A tryptophan on a helix, flanked by a lysine and a run of leucines, is the landmark of this site on a Paenibacillus acetyltransferase of the GNAT family. The binder is a 90-residue miniprotein. Every structure here is computed, and every effect on binding is a judgment drawn from a modelled interface, with nothing measured.

Target: MSKHTLPIRIEPMLSNHIPAVSQLLALGFIAKFQTRAHLTDHELAYFFQQLLSLYPLGPQSHRLVALQEGVVIGTMCLMWKHPDQTPIKHGFPALKSFRPLSKWTVLKLLVGLQALEHKPSDNECYISDITVHPEYRGKGAGTCLLQYAMQIVFREPSLQVLSLHVSKKNRRAEQLYEQLNFRKHSTLTNFASGLLFKEPLWHYMLLHVKTTTDV

Starting binder: MEEEYRIRAYNYKEGISLFLFRNGKKVKLLINLGAGEKESIPQFELEFDLDDEEDRELLKKVIKFFKKLAKKFAKENGLKEIDIKKPFKF

The two are predicted to dock like this:
């Protein structure tokens, strides 16, 4: 009867995880922007499923899943520069790949998501997204994901900081990240996100995982 | 391929740009958003077929949206909006 303490494992995303991850990304999008971009929940999940299935991440991006009893309960994508790799540019997704969704809606989503892209510095591991299923919140999955990210930064010689953006409107998430020792570094305006998703203002937050005293 | 239309709001460090290049019945759209990058590498590249009504209507929406975006960006950063070509003729 002690299901509340079942272990959570963090693993790289596999292709069979894509349907569950797509649902999580849709939920995270809705929570982040307070909008479905005029799509149903199913249509938004379909958009992410097509994006993940047809447009694989580049070599600097690493999508992880949080698993409990084989069920995907959370996801996180990390991005950092690999010193020995030439960045590979993928073409912009073909709008027809998302039929029957409206081309205009898909274009707005793609433009908005692209406008949110961040280029990490040489010592930076960037969290481009993190979502825990609402029914599993407060049960440690988010902490497990973030601790896994901190371990990556600790183990990778070139990395020193873990970073993310949080909407200025999302004070709960901001406070959570501050409790985890993230600190606001700057605030920025994202004009495309402001026009498309009504979220123009974002805090850029850093967590210094390594210091010179840790050498 | 010739540039048919351009909307820009930029300085040497950051900017947003939309370019349209026509090749026969095809129009290539290049967009650069929020980049003050050293190289003029487009972030978005899409192709439209001017014989397709859906593509024409979509292109109209894209141009209108990008004009709003460029005006807002220029106003907030004290920049001049630049439209070097006559309005795009479908």
């Amino acid at each position: 009867m002690s299901k509340h303490t079942l272990p959570i494992r963090i693993e790289p995303m596999l292709s069979n995880h894509i349907p569950a991850v797509s649902q999580l990304l849709a939920l995270g999008f809705i929570a982040k922007f307070q909008t479905r971009a005029h799509l149903t929940d199913h249509e938004l999940a379909y958009f992410f499923q097509q994006l993940l299935s047809l447009y694989p991440l580049g070599p600097q991006s690493h999508r992880l899943v949080a698993l409990q009893e084989g069920v995907v309960i959370g996801t996180m994508c990390l991005m950092w520069k690999h010193p020995d790799q030439t960045p590979i540019k993928h073409g912009f997704p073909a709008l027809k790949s998302f039929r029957p969704l409206s081309k205009w809606t898909v274009l707005k989503l793609l433009v908005g998501l692209q406008a949110l892209e961040h280029k990490p510095s040489d010592n930076e591991c960037y969290i481009s997204d993190i979502t825990v299923h609402p029914e599993y919140r407060g049960k440690g999955a988010g902490t497990c994901l973030l601790q896994y990210a901190m371990q990556i930064v600790f183990r990778e010689p070139s990395l020193q900081v873990l970073s993310l953006h949080v909407s200025k409107k999302n004070r709960r998430a901001e406070q959570l990240y501050e409790q985890l020792n993230f600190r606001k570094h700057s605030t920025l305006t994202n004009f495309a996100s402001g026009l498309l998703f009504k979220e123009p203002l974002w805090h850029y937050m850093l967590l210094h995982v390594k210091t010179t005293t840790d050498v | 391929m010739e540039e048919e239309y351009r909307i820009r709001a930029y300085n040497y460090k950051e900017g947003i740009s939309l370019f349209l290049f026509r090749n026969g019945k095809k129009v290539k759209l290049l967009i650069n958003l929020g980049a003050g990058e050293k190289e003029s590498i487009p972030q978005f590249e899409l192709e439209f077929d001017l014989d397709d009504e859906e593509d024409r209507e979509l292109l109209k929406k894209v141009i209108k949206f990008f004009k709003k975006l460029a005006k807002k960006f220029a106003k907030e950063n004290g920049l001049k909006e630049i439209d070097i070509k006559k309005p795009f003729k479908f």

Below, residues numbered 89 or higher are the target's, and lower numbers are the binder's. At the outset, the binder's first helix lies across K103, W104, F191 and L195, while its fourth strand meets F92, L95, L110 and V111. Each variant is built on the incumbent, the best design so far, and compared with it.

We begin with L33Y, L46N, D55E and V62E. L33 rests on A115, L46 rests on L95, D55 forms a salt bridge with K103, and V62 grazes W104 and L107. Relative to the incumbent, this variant shows a large predicted loss of affinity. No reliable pose emerges. An amide and a charge facing nonpolar side chains are plausible causes.

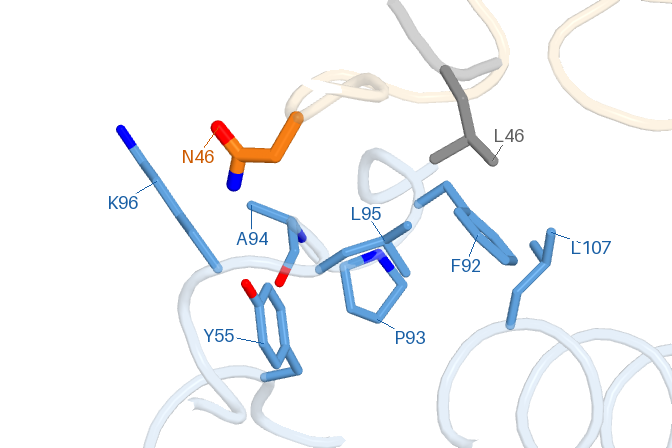
L46N overlaid on the earlier pose near target F92, L95 and L107, with the old side chain gray, the new one orange and target residues blue. Only one of the repeated predictions is pictured each time, with dashes for its possible hydrogen bonds; the text counts only contacts that most of the models share.

Next, the binder is changed by L46I, E54H, F73Y and E76D. L46 meets L95, E54 lies against K103, and F73 and E76 both touch F191. What follows is severe predicted impairment. The model cannot place the binder with confidence, so contacts offer no explanation.

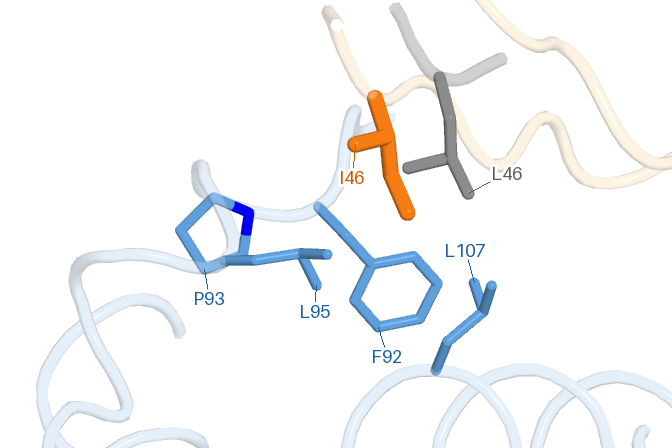
L46I beside target F92, P93, L95 and L107.

L33F alters the loop residue on A115, and K61R the helix residue on W104. When the pair is modelled, the complex is stabilized, and this becomes the incumbent. F33 keeps A115 and also reaches V111 and A192, while R61 stays on W104. The ring may bridge two target helices, and arginine's flat tip suits an indole, but neither replacement is tested alone.

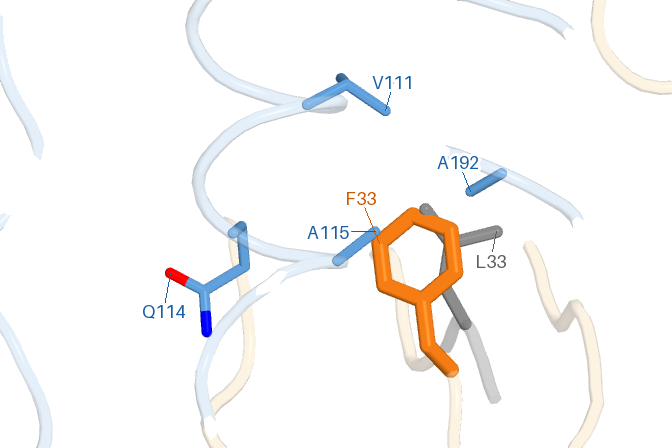
L33F among target V111, Q114, A115 and A192.

Now take F44M and E45R, on the fourth strand. F44 covers L110, V111 and Q114, and E45 lies on F92. According to the prediction, they make the binder worse at holding the target. M44 loses Q114, R45 only skims F92, and L46 leaves L95, although E54 gains a salt bridge with R99. Looser packing along the strand is a likely cost.

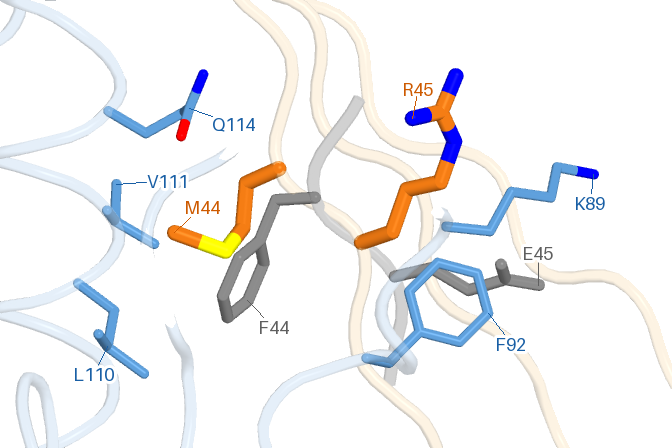
F44M and E45R near target K89, F92, L110, V111 and Q114.

F48L replaces a ring that brushes L107, and K72E a lysine lying on F191 and L195. With both, the modelled binder appears to bind about as tightly, and the incumbent stays. L48 has no lasting contact and E72 only grazes its partners. F44 picks up L107 as L46 and V62 release it, perhaps compensating.

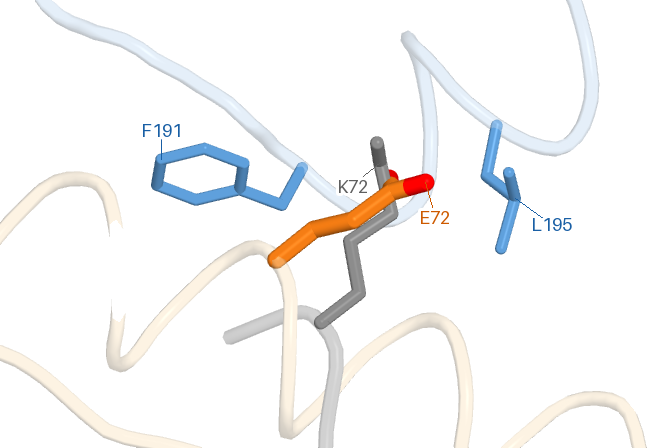
K72E beside target F191 and L195.

Consider P42N, L46I, R61M and F66N. P42 skims Q114 and E117, L46 touches L95 and L107, R61 meets W104, and F66 meets V111. Were the binder to take these on, the expected result would be a large loss of binding. No dependable pose is found. L46I has now accompanied this result twice, though F66N also strips away a large hydrophobic group.

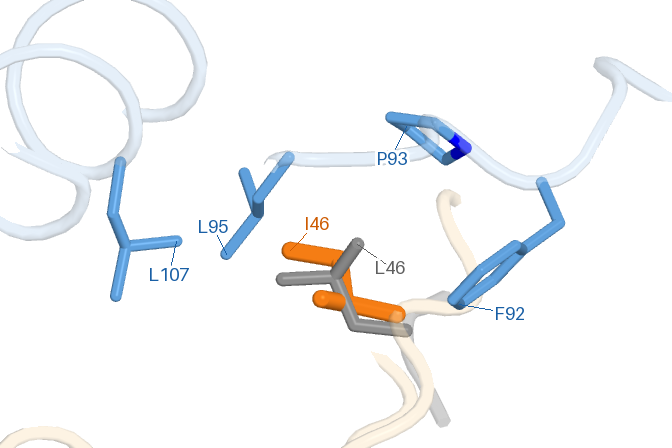
L46I with target F92, P93, L95 and L107.

F44L and F48L exchange two rings for leucines, the first on L110, V111 and Q114, the second just reaching L107. Against the incumbent, the variant shows a predicted gain in affinity and takes its place. L44 keeps L110 and V111, L48 makes no stable contact, and E54 loses a salt bridge with K103. These contacts do not explain the gain.

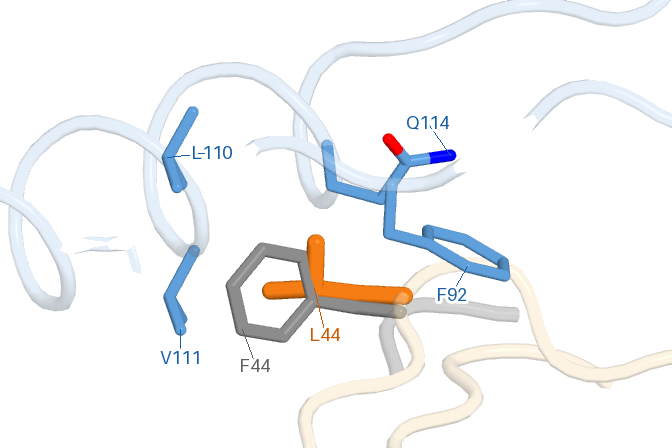
F44L near target F92, L110, V111 and Q114.

The binder is next changed by I16M, E45Q, E54Q and L69S. I16 touches F191, E45 touches F92, E54 pairs with R99 and lies on K103, and L69 sits among F191, A192 and L195. The predicted consequence is impairment. M16 keeps F191, but both glutamines make only glancing contact and S69 retains just L195. The lost charge pair and smaller nonpolar surface probably outweigh a new hydrogen bond from E14 to the F191 backbone.

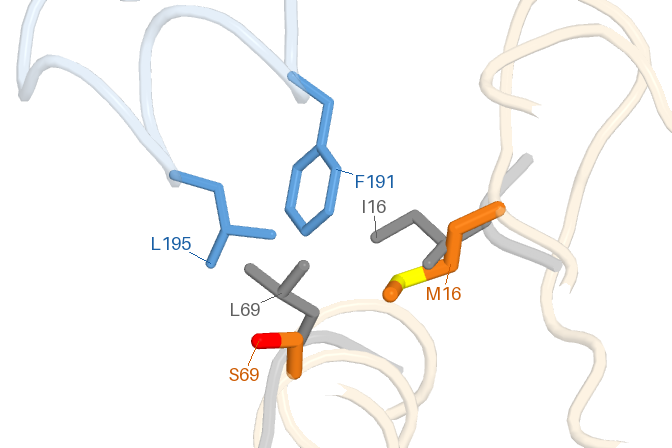
L69S and I16M near target F191 and L195, with the old binder overlaid on the new pose.

E45D shortens the acid on F92, and E54A removes the one facing R99 and K103. When they are modelled, the complex is strongly destabilized. D45 no longer holds F92, and A54 scarcely reaches K103 and cannot pair with R99. Glutamate's reach may matter at both positions.

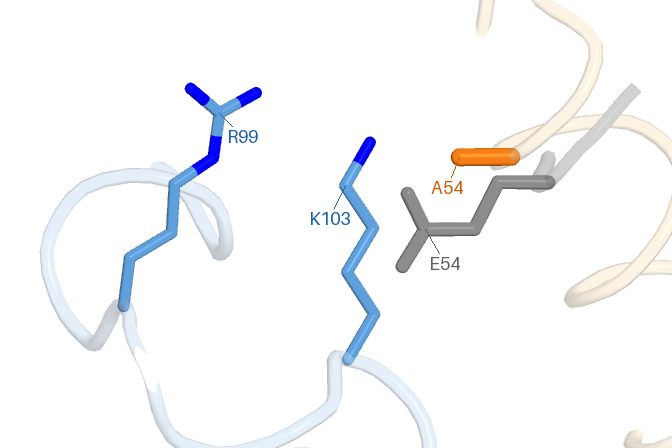
E54A facing target R99 and K103.

Q43Y changes a loop residue whose backbone hydrogen-bonds to Q114, and E54L changes the partner of R99 and K103. By the prediction, the binder becomes much worse at holding the target. Y43 only brushes Q114, and L54 has no consistent partner. Leucine offers a basic patch no charge, a likely part of the cost.

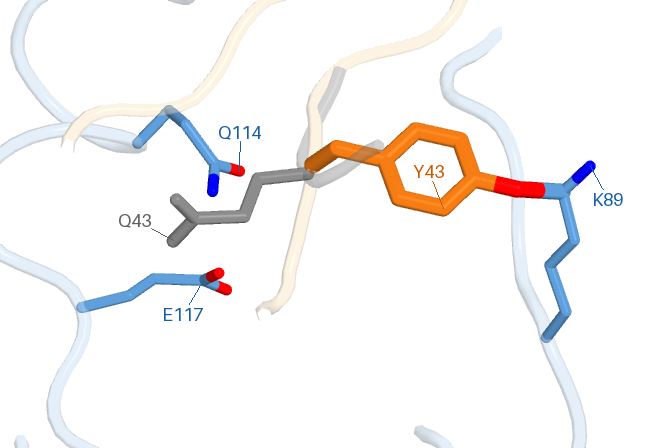
Q43Y near target K89, Q114 and E117.

I16R, E45D, E54D and R61K alter the residues on F191, F92, the R99 and K103 pair, and W104, respectively. With these, the modelled binder appears to bind far less tightly. R16 and K61 keep their partners, D45 grazes F92, and D54 touches K103 but loses R99. Aspartate may be too short despite its charge, though the arginine beside nonpolar F191 could also hurt.

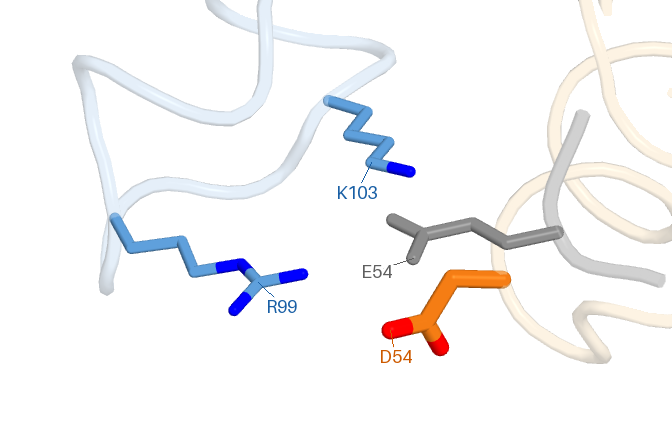
E54D facing target R99 and K103.

L44F and R61K restore the original residues at the L110 and V111 patch and at W104. Were the binder to adopt them, predicted binding would be about unchanged, so the incumbent remains. F44 meets F92, L107 and L110, and K61 lies on W104. Unless their effects cancel, both positions accept either residue, which cautions against crediting F44L or K61R for the earlier gains.

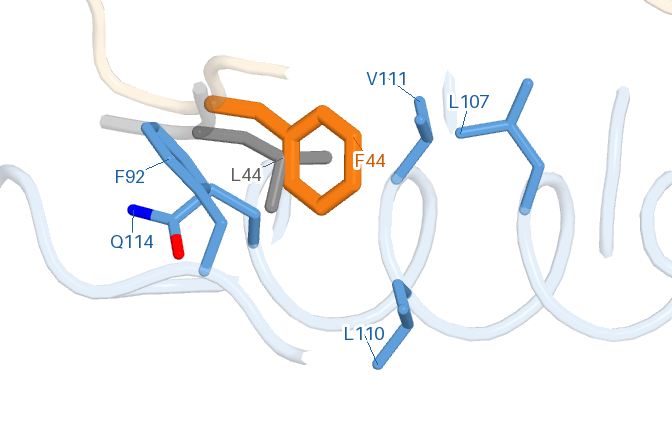
L44F among target F92, L107, L110, V111 and Q114.

Now come I16V, P42E, Q43A and V62T. I16 touches F191, P42 has no regular partner, Q43 bonds through its backbone to Q114, and V62 rests on L107. Compared with the incumbent, the variant gains predicted affinity and is carried forward. E42 forms a salt bridge with K119, despite the like charge of E117 nearby. V16 keeps F191, A43 and T62 touch only lightly, and I31 and F66 settle on V111. The new bridge and packing may both contribute.

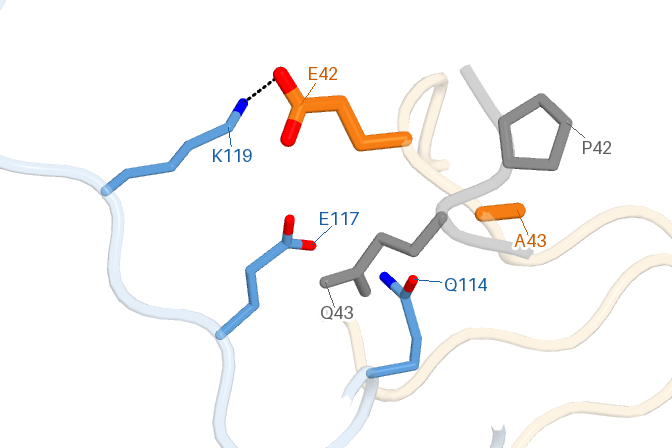
P42E and Q43A near target Q114, E117 and K119.

The binder is then changed by S17Q and I41E, neither at a position in steady contact. No net effect is predicted, and the incumbent is kept. Q17 stays clear, E41 just brushes K89, and L46 loses L95. Both positions seem peripheral.

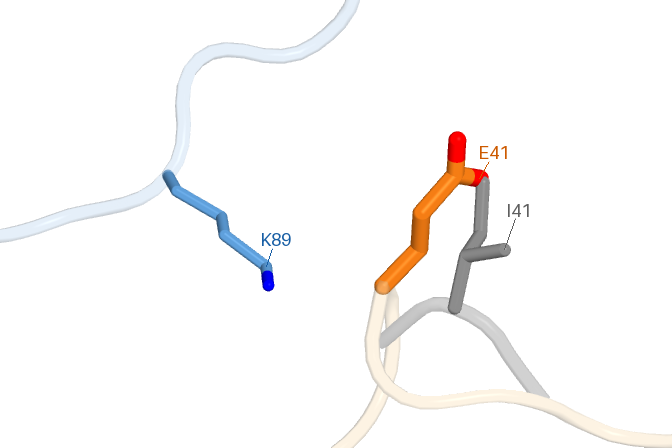
I41E near target K89.

In V16I, D55W, R61F and K68E, the old residues touch F191, pair with K103, lie on W104 and make no lasting contact, respectively. When the set is modelled, the complex is greatly destabilized. No credible pose remains. Isoleucine served at position 16 before, so suspicion falls on the other replacements, especially the bulky ring in place of K103's acidic partner.

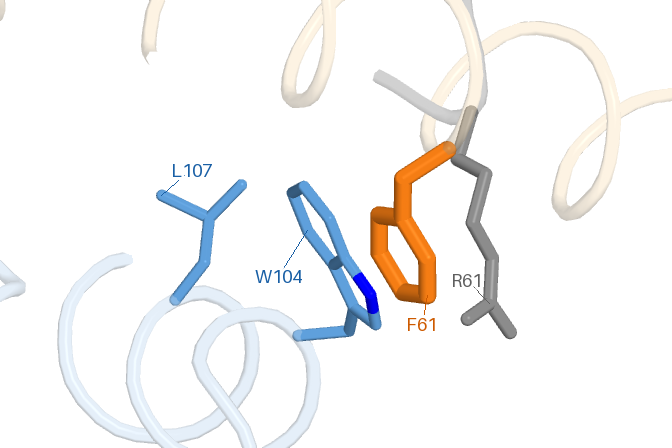
R61F beside target W104 and L107.

Take V16A, K68R, L69P and K72A. V16 meets F191, K68 is free, L69 meets L195, and K72 spans F191 and L195. The prediction makes this binder much worse at holding the target. The pose shifts: A16 and P69 keep their partners and R68 stays free, but A72 loses contact, as do I31, L44 and L46 with V111, L110 and L107. Proline lacks a backbone hydrogen-bond donor and may distort the helix.

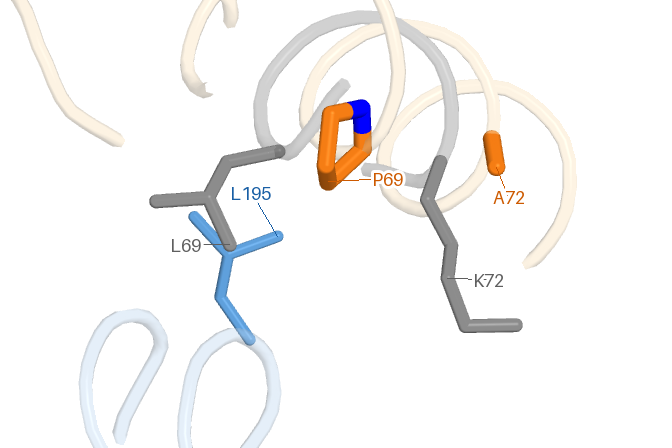
L69P and K72A near target L195, with the old binder overlaid on the new pose.

L58Y and F65T replace neighbors of W104. L58 also touches K103 and L107, and F65 touches L196. With this pair, the modelled binder appears to bind far more weakly. Its placement becomes uncertain. Tyrosine may crowd one side of the indole while threonine leaves the other uncovered.

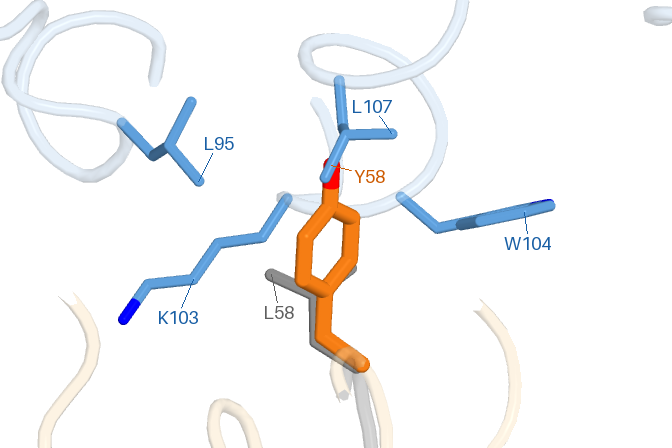
L58Y overlaid on the earlier pose near target L95, K103, W104 and L107.

D55Y replaces the acid paired with K103, and T62V a threonine skimming W104 and L107. Were the binder to take on both, a large loss of binding would be expected. No trustworthy pose results. Earlier incumbents carried V62, so D55Y is the likelier cause.

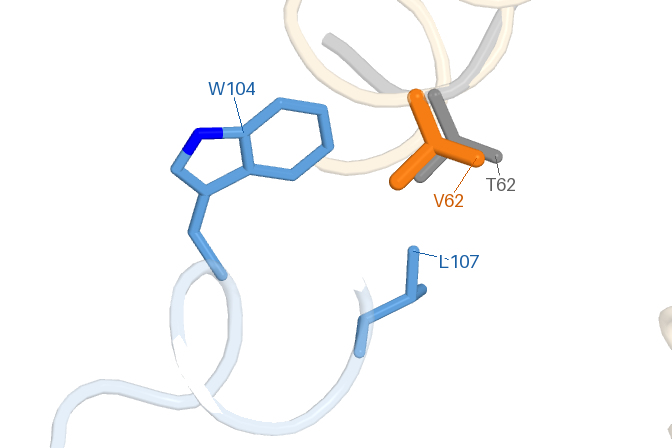
T62V overlaid on the earlier pose near target W104 and L107.

The best design overall carries I16V, L33F, P42E, Q43A, F44L, F48L, K61R and V62T. It is predicted to bind far better than the start, with a confidently modelled interface.

Final binder: MEEEYRIRAYNYKEGVSLFLFRNGKKVKLLINFGAGEKESIEALELELDLDDEEDRELLKRTIKFFKKLAKKFAKENGLKEIDIKKPFKF

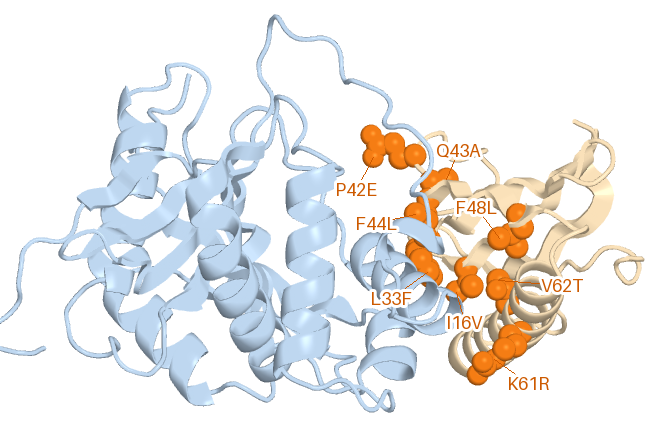
The final complex, with the target pale blue, the binder pale orange and side chains that differ from the start as orange spheres.

What does this target want? The predictions favor a broad nonpolar face with acids at its edges. Around W104, they favor L58, F65 and a long basic side chain at 61. For L95, L107, L110, V111 and A115, they favor leucine at 46, leucine or phenylalanine at 44, and rings at 33 and 66. Against F191 and L195, they favor valine or isoleucine at 16, with L69 and F73. At the rim, E54 pairs with R99, D52 and D55 with K103, E45 with K89, and E42 with K119.

The predictions disfavor shortening or neutralizing E45 and E54, replacing D55 or L46, putting small polar residues into the nonpolar face, and placing proline in the helix. Because every variant combines replacements, these preferences are inferences from recurring patterns and chemistry.